Engineer: The surface this nanobody covers is mostly a stretch of beta strands on the LPS assembly lipoprotein LptE from Azospirillum.

The target sequence is: MYGNLGANSIGTAELQQVEIGGIKDRYGQKLRNLLIDRFYADGRPAAPRYRLETVLTASEQKLSLQKDATATRAQLVVNAPYQLIDAATGAILFQANARSYISYNVLEQQYGALVTVENAYDRAILEISNEITTRVAAQLGRKL

The starting nanobody is: EVQLVESGGGLVQAGGSLRLSCVASGIIVGKATLAWYRQPPGNERDWVATIRKDLIWYADSVKGRFTVSRDNAKNTLYLQMNSLEPEDTATYYCWDNDNKIWGQGTLVTVSS

Backbone model:
Amino acid sequence: MYGNLGANSIGTAELQQVEIGGIKDRYGQKLRNLLIDRFYADGRPAAPRYRLETVLTASEQKLSLQKDATATRAQLVVNAPYQLIDAATGAILFQANARSYISYNVLEQQYGALVTVENAYDRAILEISNEITTRVAAQLGRKL
Amino acid sequence: EVQLVESGGGLVQAGGSLRLSCVASGIIVGKATLAWYRQPPGNERDWVATIRKDLIWYADSVKGRFTVSRDNAKNTLYLQMNSLEPEDTATYYCWDNDNKIWGQGTLVTVSS
């Protein structure tokens, strides 16, 4: 199925003109890889007209420990502010923040807690990649 | 050991200005990814702004009113807050994203 020529096709073509900047750390690399997969659906980036610069910030906050020793919950809060930049001029075309909250349990087995934290990060990063892709595609489609 | 110490909070009237400082030790402010967050009374901590190298990102609620800057010689991050509104009332925190360290916070109260 090729080339929907509607808004989706226009946004997809413009996404290939976006160079995706490096994002620090292991989860930053995961986010960047997801963005690459989405922005370059046919697998070949064009000469970039735009640059996407994103910062991944995340914090883990324990929510509570009940007095009766029931399971402790935690929250992963992820903010990924991003800027779409004109590659030729350096001007910021627009800026926004992608945000995800994931709650999880921490009092099960020690190994279960580690897997739960990794799963929380993976879920947050997936949500953030979808949000960034959708918003950038919408902004670039609006240029027309 | 990374430490972040915020200062400059206080009481200010609506429409006024304040400048917050975050003095860092154990990191180089010019090379770090740093952020400002705020926690309004009874609410969760909200992102305000992030700086990395020459790039600065702002939350929509503060764009045009708040400015982040730094002084590398003093190893200090600043938040200049102009045109303050009562909804800007919060404890403001400096965050080191690389080391996952919060400062202690500084209280800003904006009165009508």

Numbering is sequential along each chain, and every change is to the binder.

Analyst: The structures and their effects on binding are all computed predictions, not measurements.

Engineer: The first round changes arginine 52 to alanine, leucine 55 to tyrosine and isoleucine 56 to threonine, all in CDR2. Does the variant retain less affinity than the start?

Analyst: No, it is predicted to hold more, and becomes the current lead. Position 52 gives up a salt bridge to target Glu53. But where leucine only rested against Glu53, tyrosine hydrogen-bonds to it and to target Arg51, and reaches Ile85. Position 56 keeps its backbone bond to target Gln83. No single change can take the credit.

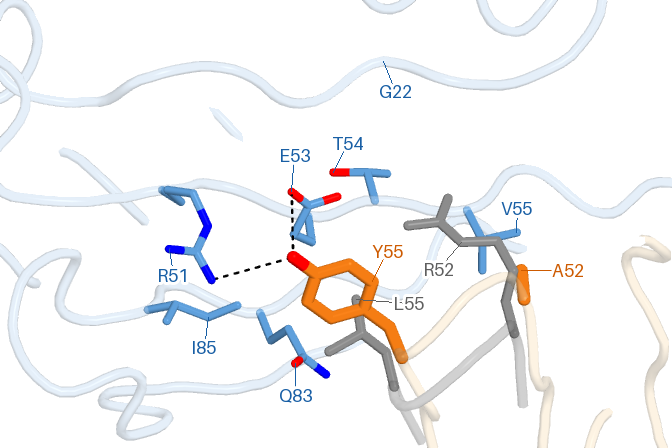
Leucine 55 to tyrosine and arginine 52 to alanine near target Arg51, Glu53 and Ile85, with old side chains gray, new ones orange and target residues blue. The close-ups each come from a single predicted structure, whose polar contacts are dashed; the discussion ignores those that don't recur across predictions.

Engineer: Is tyrosine 55 to aspartate, with lysine 100 to aspartate in CDR3, a gain, a loss or neutral?

Analyst: A large predicted loss, with no reliable placement of the binder. Lys100 only grazed the target, while Tyr55 bonded to target Glu53, which might repel an aspartate.

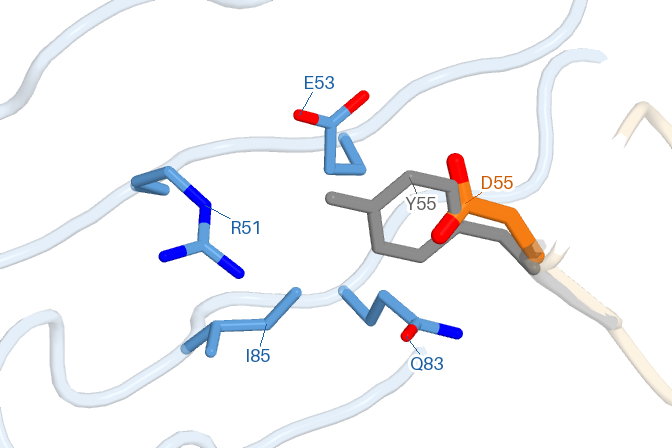
Tyrosine 55 to aspartate, overlaid on the earlier pose, near target Arg51 and Glu53.

Engineer: Should tyrosine 55 to isoleucine, asparagine 97 to arginine and aspartate 98 to leucine enhance or reduce affinity?

Analyst: They are expected to reduce it sharply, and no trustworthy pose emerges. Tyr55's hydroxyl goes, along with two likely CDR3 anchors: Asn97, which bonded to the backbone of target Leu56 and Ala58, and Asp98, which paired with target Lys24.

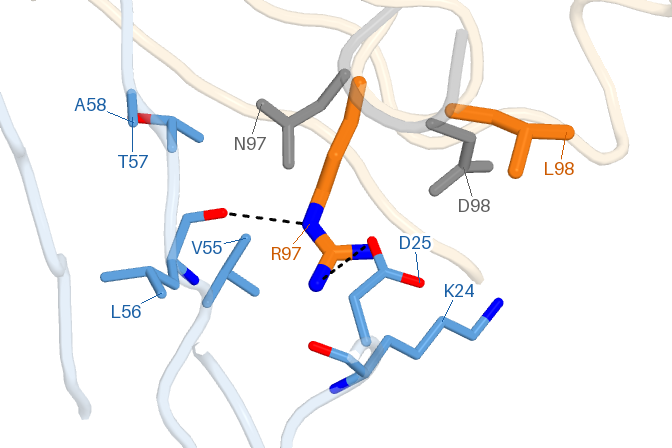
Asparagine 97 to arginine and aspartate 98 to leucine near target Lys24, Leu56 and Ala58.

Engineer: With threonine 50 to methionine, tryptophan 57 to valine and asparagine 97 to leucine, is less affinity retained?

Analyst: Yes, far less is predicted, and the placement is uncertain. In CDR2, Thr50 sat against target Val55, and Trp57 spread across target Val55, Pro81, Tyr82 and Gln83. Valine may be too small for that patch, and leucine lacks asparagine's hydrogen-bonding side chain.

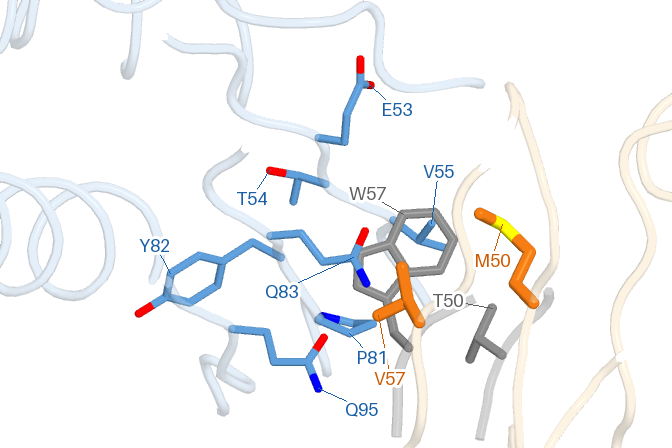
Tryptophan 57 to valine and threonine 50 to methionine near target Val55 and Pro81.

Engineer: How would you label lysine 31 to leucine in CDR1, with lysine 53 to tyrosine in CDR2?

Analyst: A heavy computed loss, without a dependable pose. Lys31 made a backbone bond to target Lys24, and Lys53 merely brushed target Gly22 and Glu53, so the contacts explain little.

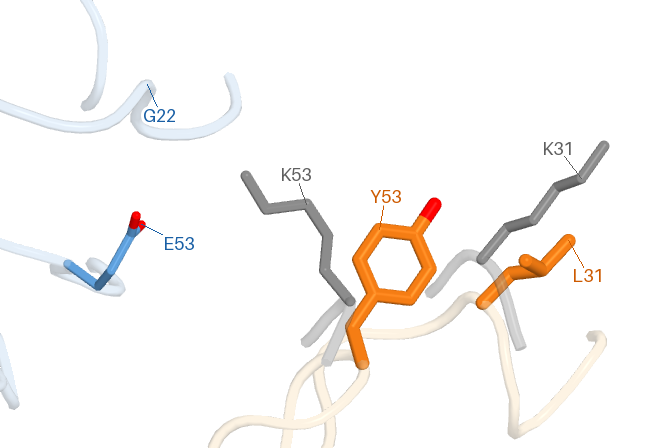
Lysine 53 to tyrosine and lysine 31 to leucine, with target Gly22 and Glu53.

Engineer: Is tryptophan 57 to histidine, with aspartate 98 to lysine, enhancing or reducing?

Analyst: It is expected to be strongly reducing, with no clear binding position. Histidine offers a smaller, more polar ring, and lysine would put a like charge where aspartate paired with target Lys24. Either could matter.

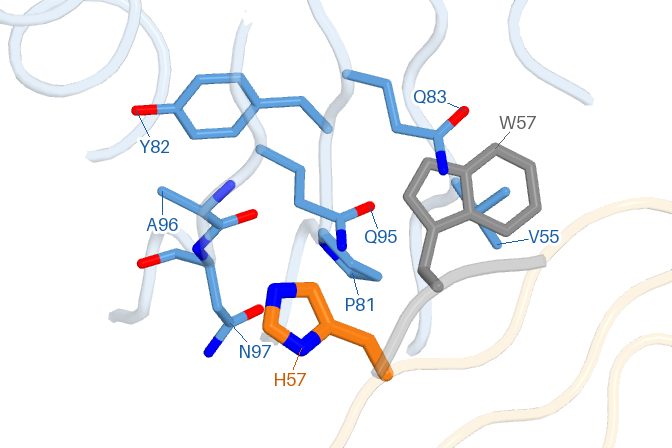
Tryptophan 57 to histidine near target Val55, Pro81 and Gln83.

Engineer: Does threonine 33 to serine, in CDR1, leave less affinity than the current lead has?

Analyst: Yes, the prediction is for less. Threonine lightly touched target Lys24 and Val55, while serine grazes only Val55. The missing methyl group may help the fit.

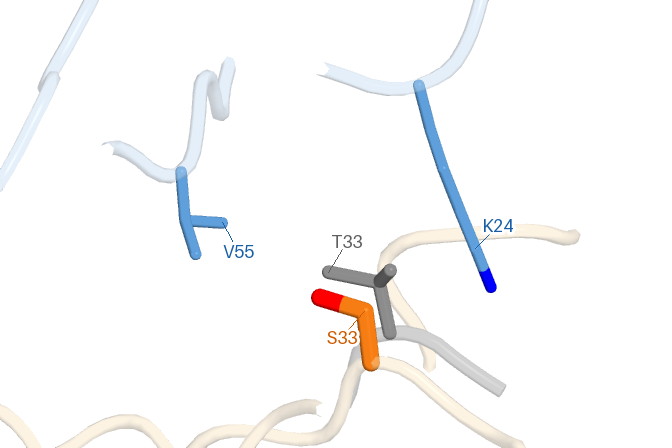
Threonine 33 to serine near target Lys24 and Val55.

Engineer: Gain, loss or neutral for threonine 33 to methionine with asparagine 97 to histidine?

Analyst: A large modelled loss. Methionine settles against target Val55, but histidine bonds to target Asp25 instead of the Leu56 and Ala58 backbone. Binder Lys31 and Trp57 also lose hydrogen bonds, suggesting a wider disturbance.

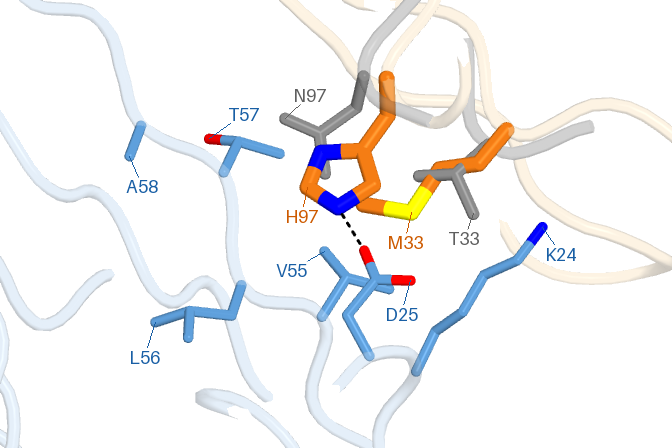
Asparagine 97 to histidine and threonine 33 to methionine near target Asp25, Val55 and Leu56.

Engineer: Would lysine 53 to phenylalanine alone raise or lower affinity?

Analyst: It is expected to lower it greatly. The light contacts with target Gly22 and Glu53 vanish, as does binder Trp57's bond to the Glu53 backbone. Lysine's charge may suit that acidic neighbour, which would also fit the round with tyrosine here.

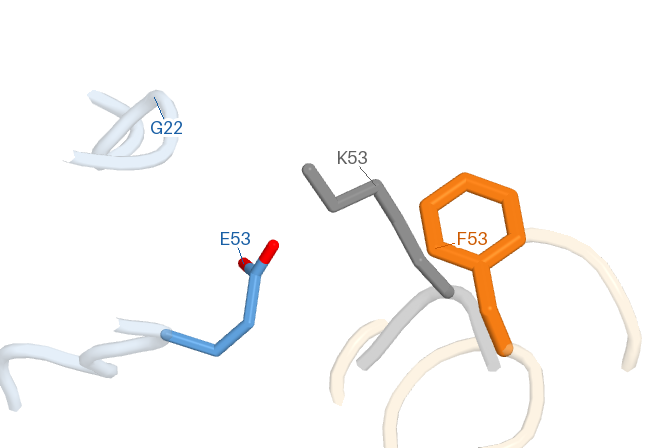
Lysine 53 to phenylalanine near target Gly22 and Glu53.

Engineer: Does the asparagine 97 to proline variant keep less affinity?

Analyst: Yes, much less, as modelled. Proline cannot donate hydrogen bonds and only skims target Thr57. The bonds to target Leu56 and Ala58 disappear, and binder Lys31 and Trp57 again lose their original ones, though Trp57 finds the backbone of target Pro81.

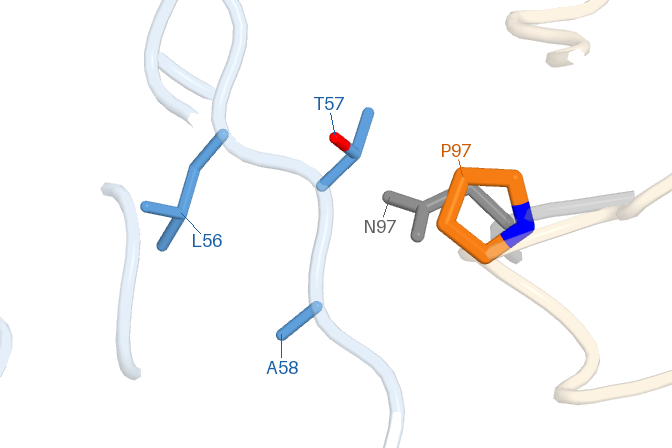
Asparagine 97 to proline near target Leu56, Thr57 and Ala58.

Engineer: What label fits tyrosine 55 to asparagine, tyrosine 58 to arginine and aspartate 98 to tyrosine?

Analyst: A predicted loss. The shorter Asn55 hardly reaches target Glu53, position 58 in CDR2 loses its backbone bond to target Gln95, and Tyr98 trades the salt bridge for contact with target Asp25. Their shares cannot be separated.

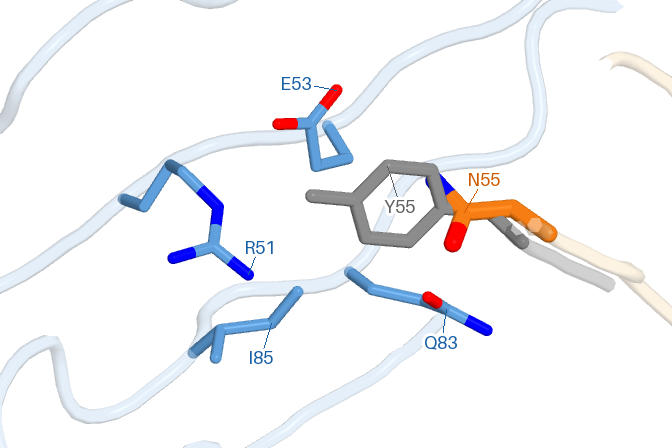
Tyrosine 55 to asparagine near target Arg51 and Glu53.

Engineer: Is alanine 32 to glutamate, in CDR1, affinity-enhancing or affinity-reducing?

Analyst: It is expected to be enhancing, and joins the current lead. Both residues only brush target Lys24. Attraction between opposite charges is plausible, but no salt bridge appears to confirm it.

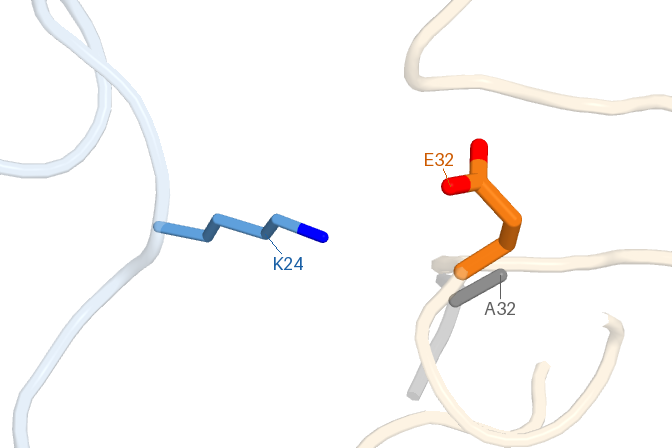
Alanine 32 to glutamate near target Lys24.

Engineer: Do aspartate 54 to glycine and tryptophan 57 to phenylalanine, both in CDR2, leave less affinity?

Analyst: No, more is predicted, and both carry forward. Phenylalanine forgoes the bond to the target Glu53 backbone, but still covers target Val55, Pro81, Tyr82 and Gln83 and adds Gln95. The binder's framework Tyr37 gains a bond to target Asn79, and Ala52 closes on target Val55, while Tyr55 leaves target Ile85. Position 54 makes no lasting contact either way, though glycine might ease the loop's turn, so the credit stays with the pair.

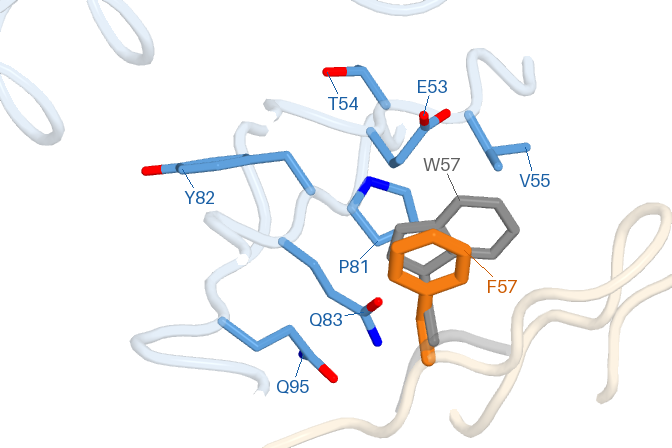
Tryptophan 57 to phenylalanine near target Val55, Pro81 and Gln95.

Engineer: Is threonine 33 to glutamine a gain, a loss or neutral?

Analyst: A computed loss, although glutamine presses more closely on target Lys24 and Val55, and binder Tyr55 regains target Ile85. The contacts do not account for it.

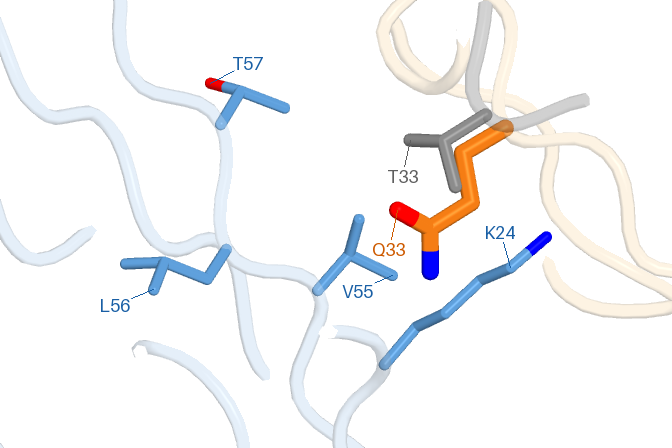
Threonine 33 to glutamine near target Lys24 and Val55.

Engineer: Should tyrosine 55 to glutamate, tyrosine 58 to histidine and asparagine 97 to tryptophan enhance or reduce affinity?

Analyst: A steep reduction is expected, with no credible pose. Glutamate might repel target Glu53, and tryptophan may crowd the strand that asparagine bonded to. Tyr58's link to target Gln95 was a backbone bond, so histidine's part is unclear.

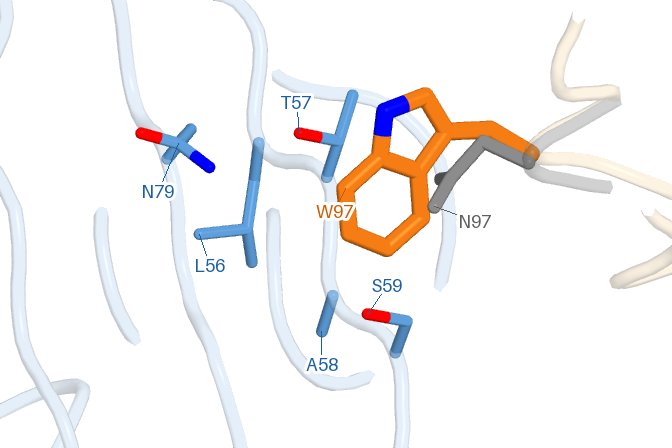
Asparagine 97 to tryptophan, overlaid on the earlier pose, near target Leu56, Thr57 and Ala58.

Engineer: Which design comes out best overall?

Analyst: The one combining alanine 32 to glutamate, arginine 52 to alanine, aspartate 54 to glycine, leucine 55 to tyrosine, isoleucine 56 to threonine and tryptophan 57 to phenylalanine. It is predicted to bind far better than the start, with a confidently modelled interface.

Its sequence is: EVQLVESGGGLVQAGGSLRLSCVASGIIVGKETLAWYRQPPGNERDWVATIAKGYTFYADSVKGRFTVSRDNAKNTLYLQMNSLEPEDTATYYCWDNDNKIWGQGTLVTVSS

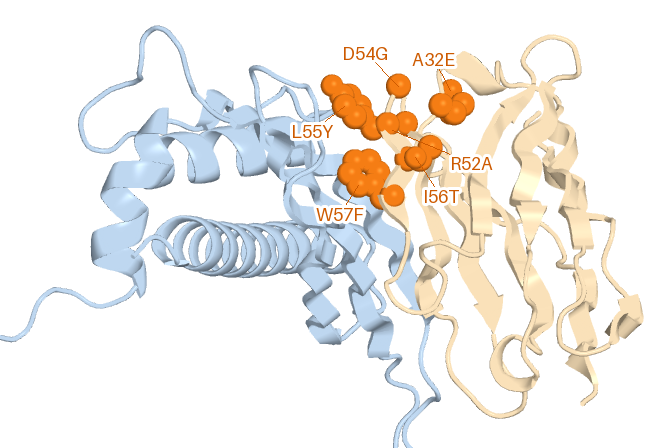
The whole final complex, with the target pale blue, the binder pale orange and side chains that differ from the start as orange spheres.

Engineer: So what does this target want from a binder?

Analyst: The predictions favor aromatic side chains in CDR2: tyrosine at 55 to meet target Arg51 and Glu53, and a hydrophobic ring at 57 over target Val55 and Pro81. Backbone bonds at binder positions 56 and 58 support them, as do framework Tyr37 and Trp47 around target Asn79. In CDR3, they favor asparagine's small amide at 97 for the target backbone, and an acid at 98 for target Lys24, with another nearby at 32.

They also favor keeping binder Thr33 and Lys53, light as their contacts are. They disfavor an aromatic at 53, proline at 97, and serine or glutamine at 33. Acids at 55 and bulky residues at 97 also look worth avoiding, though that evidence comes only from combined changes.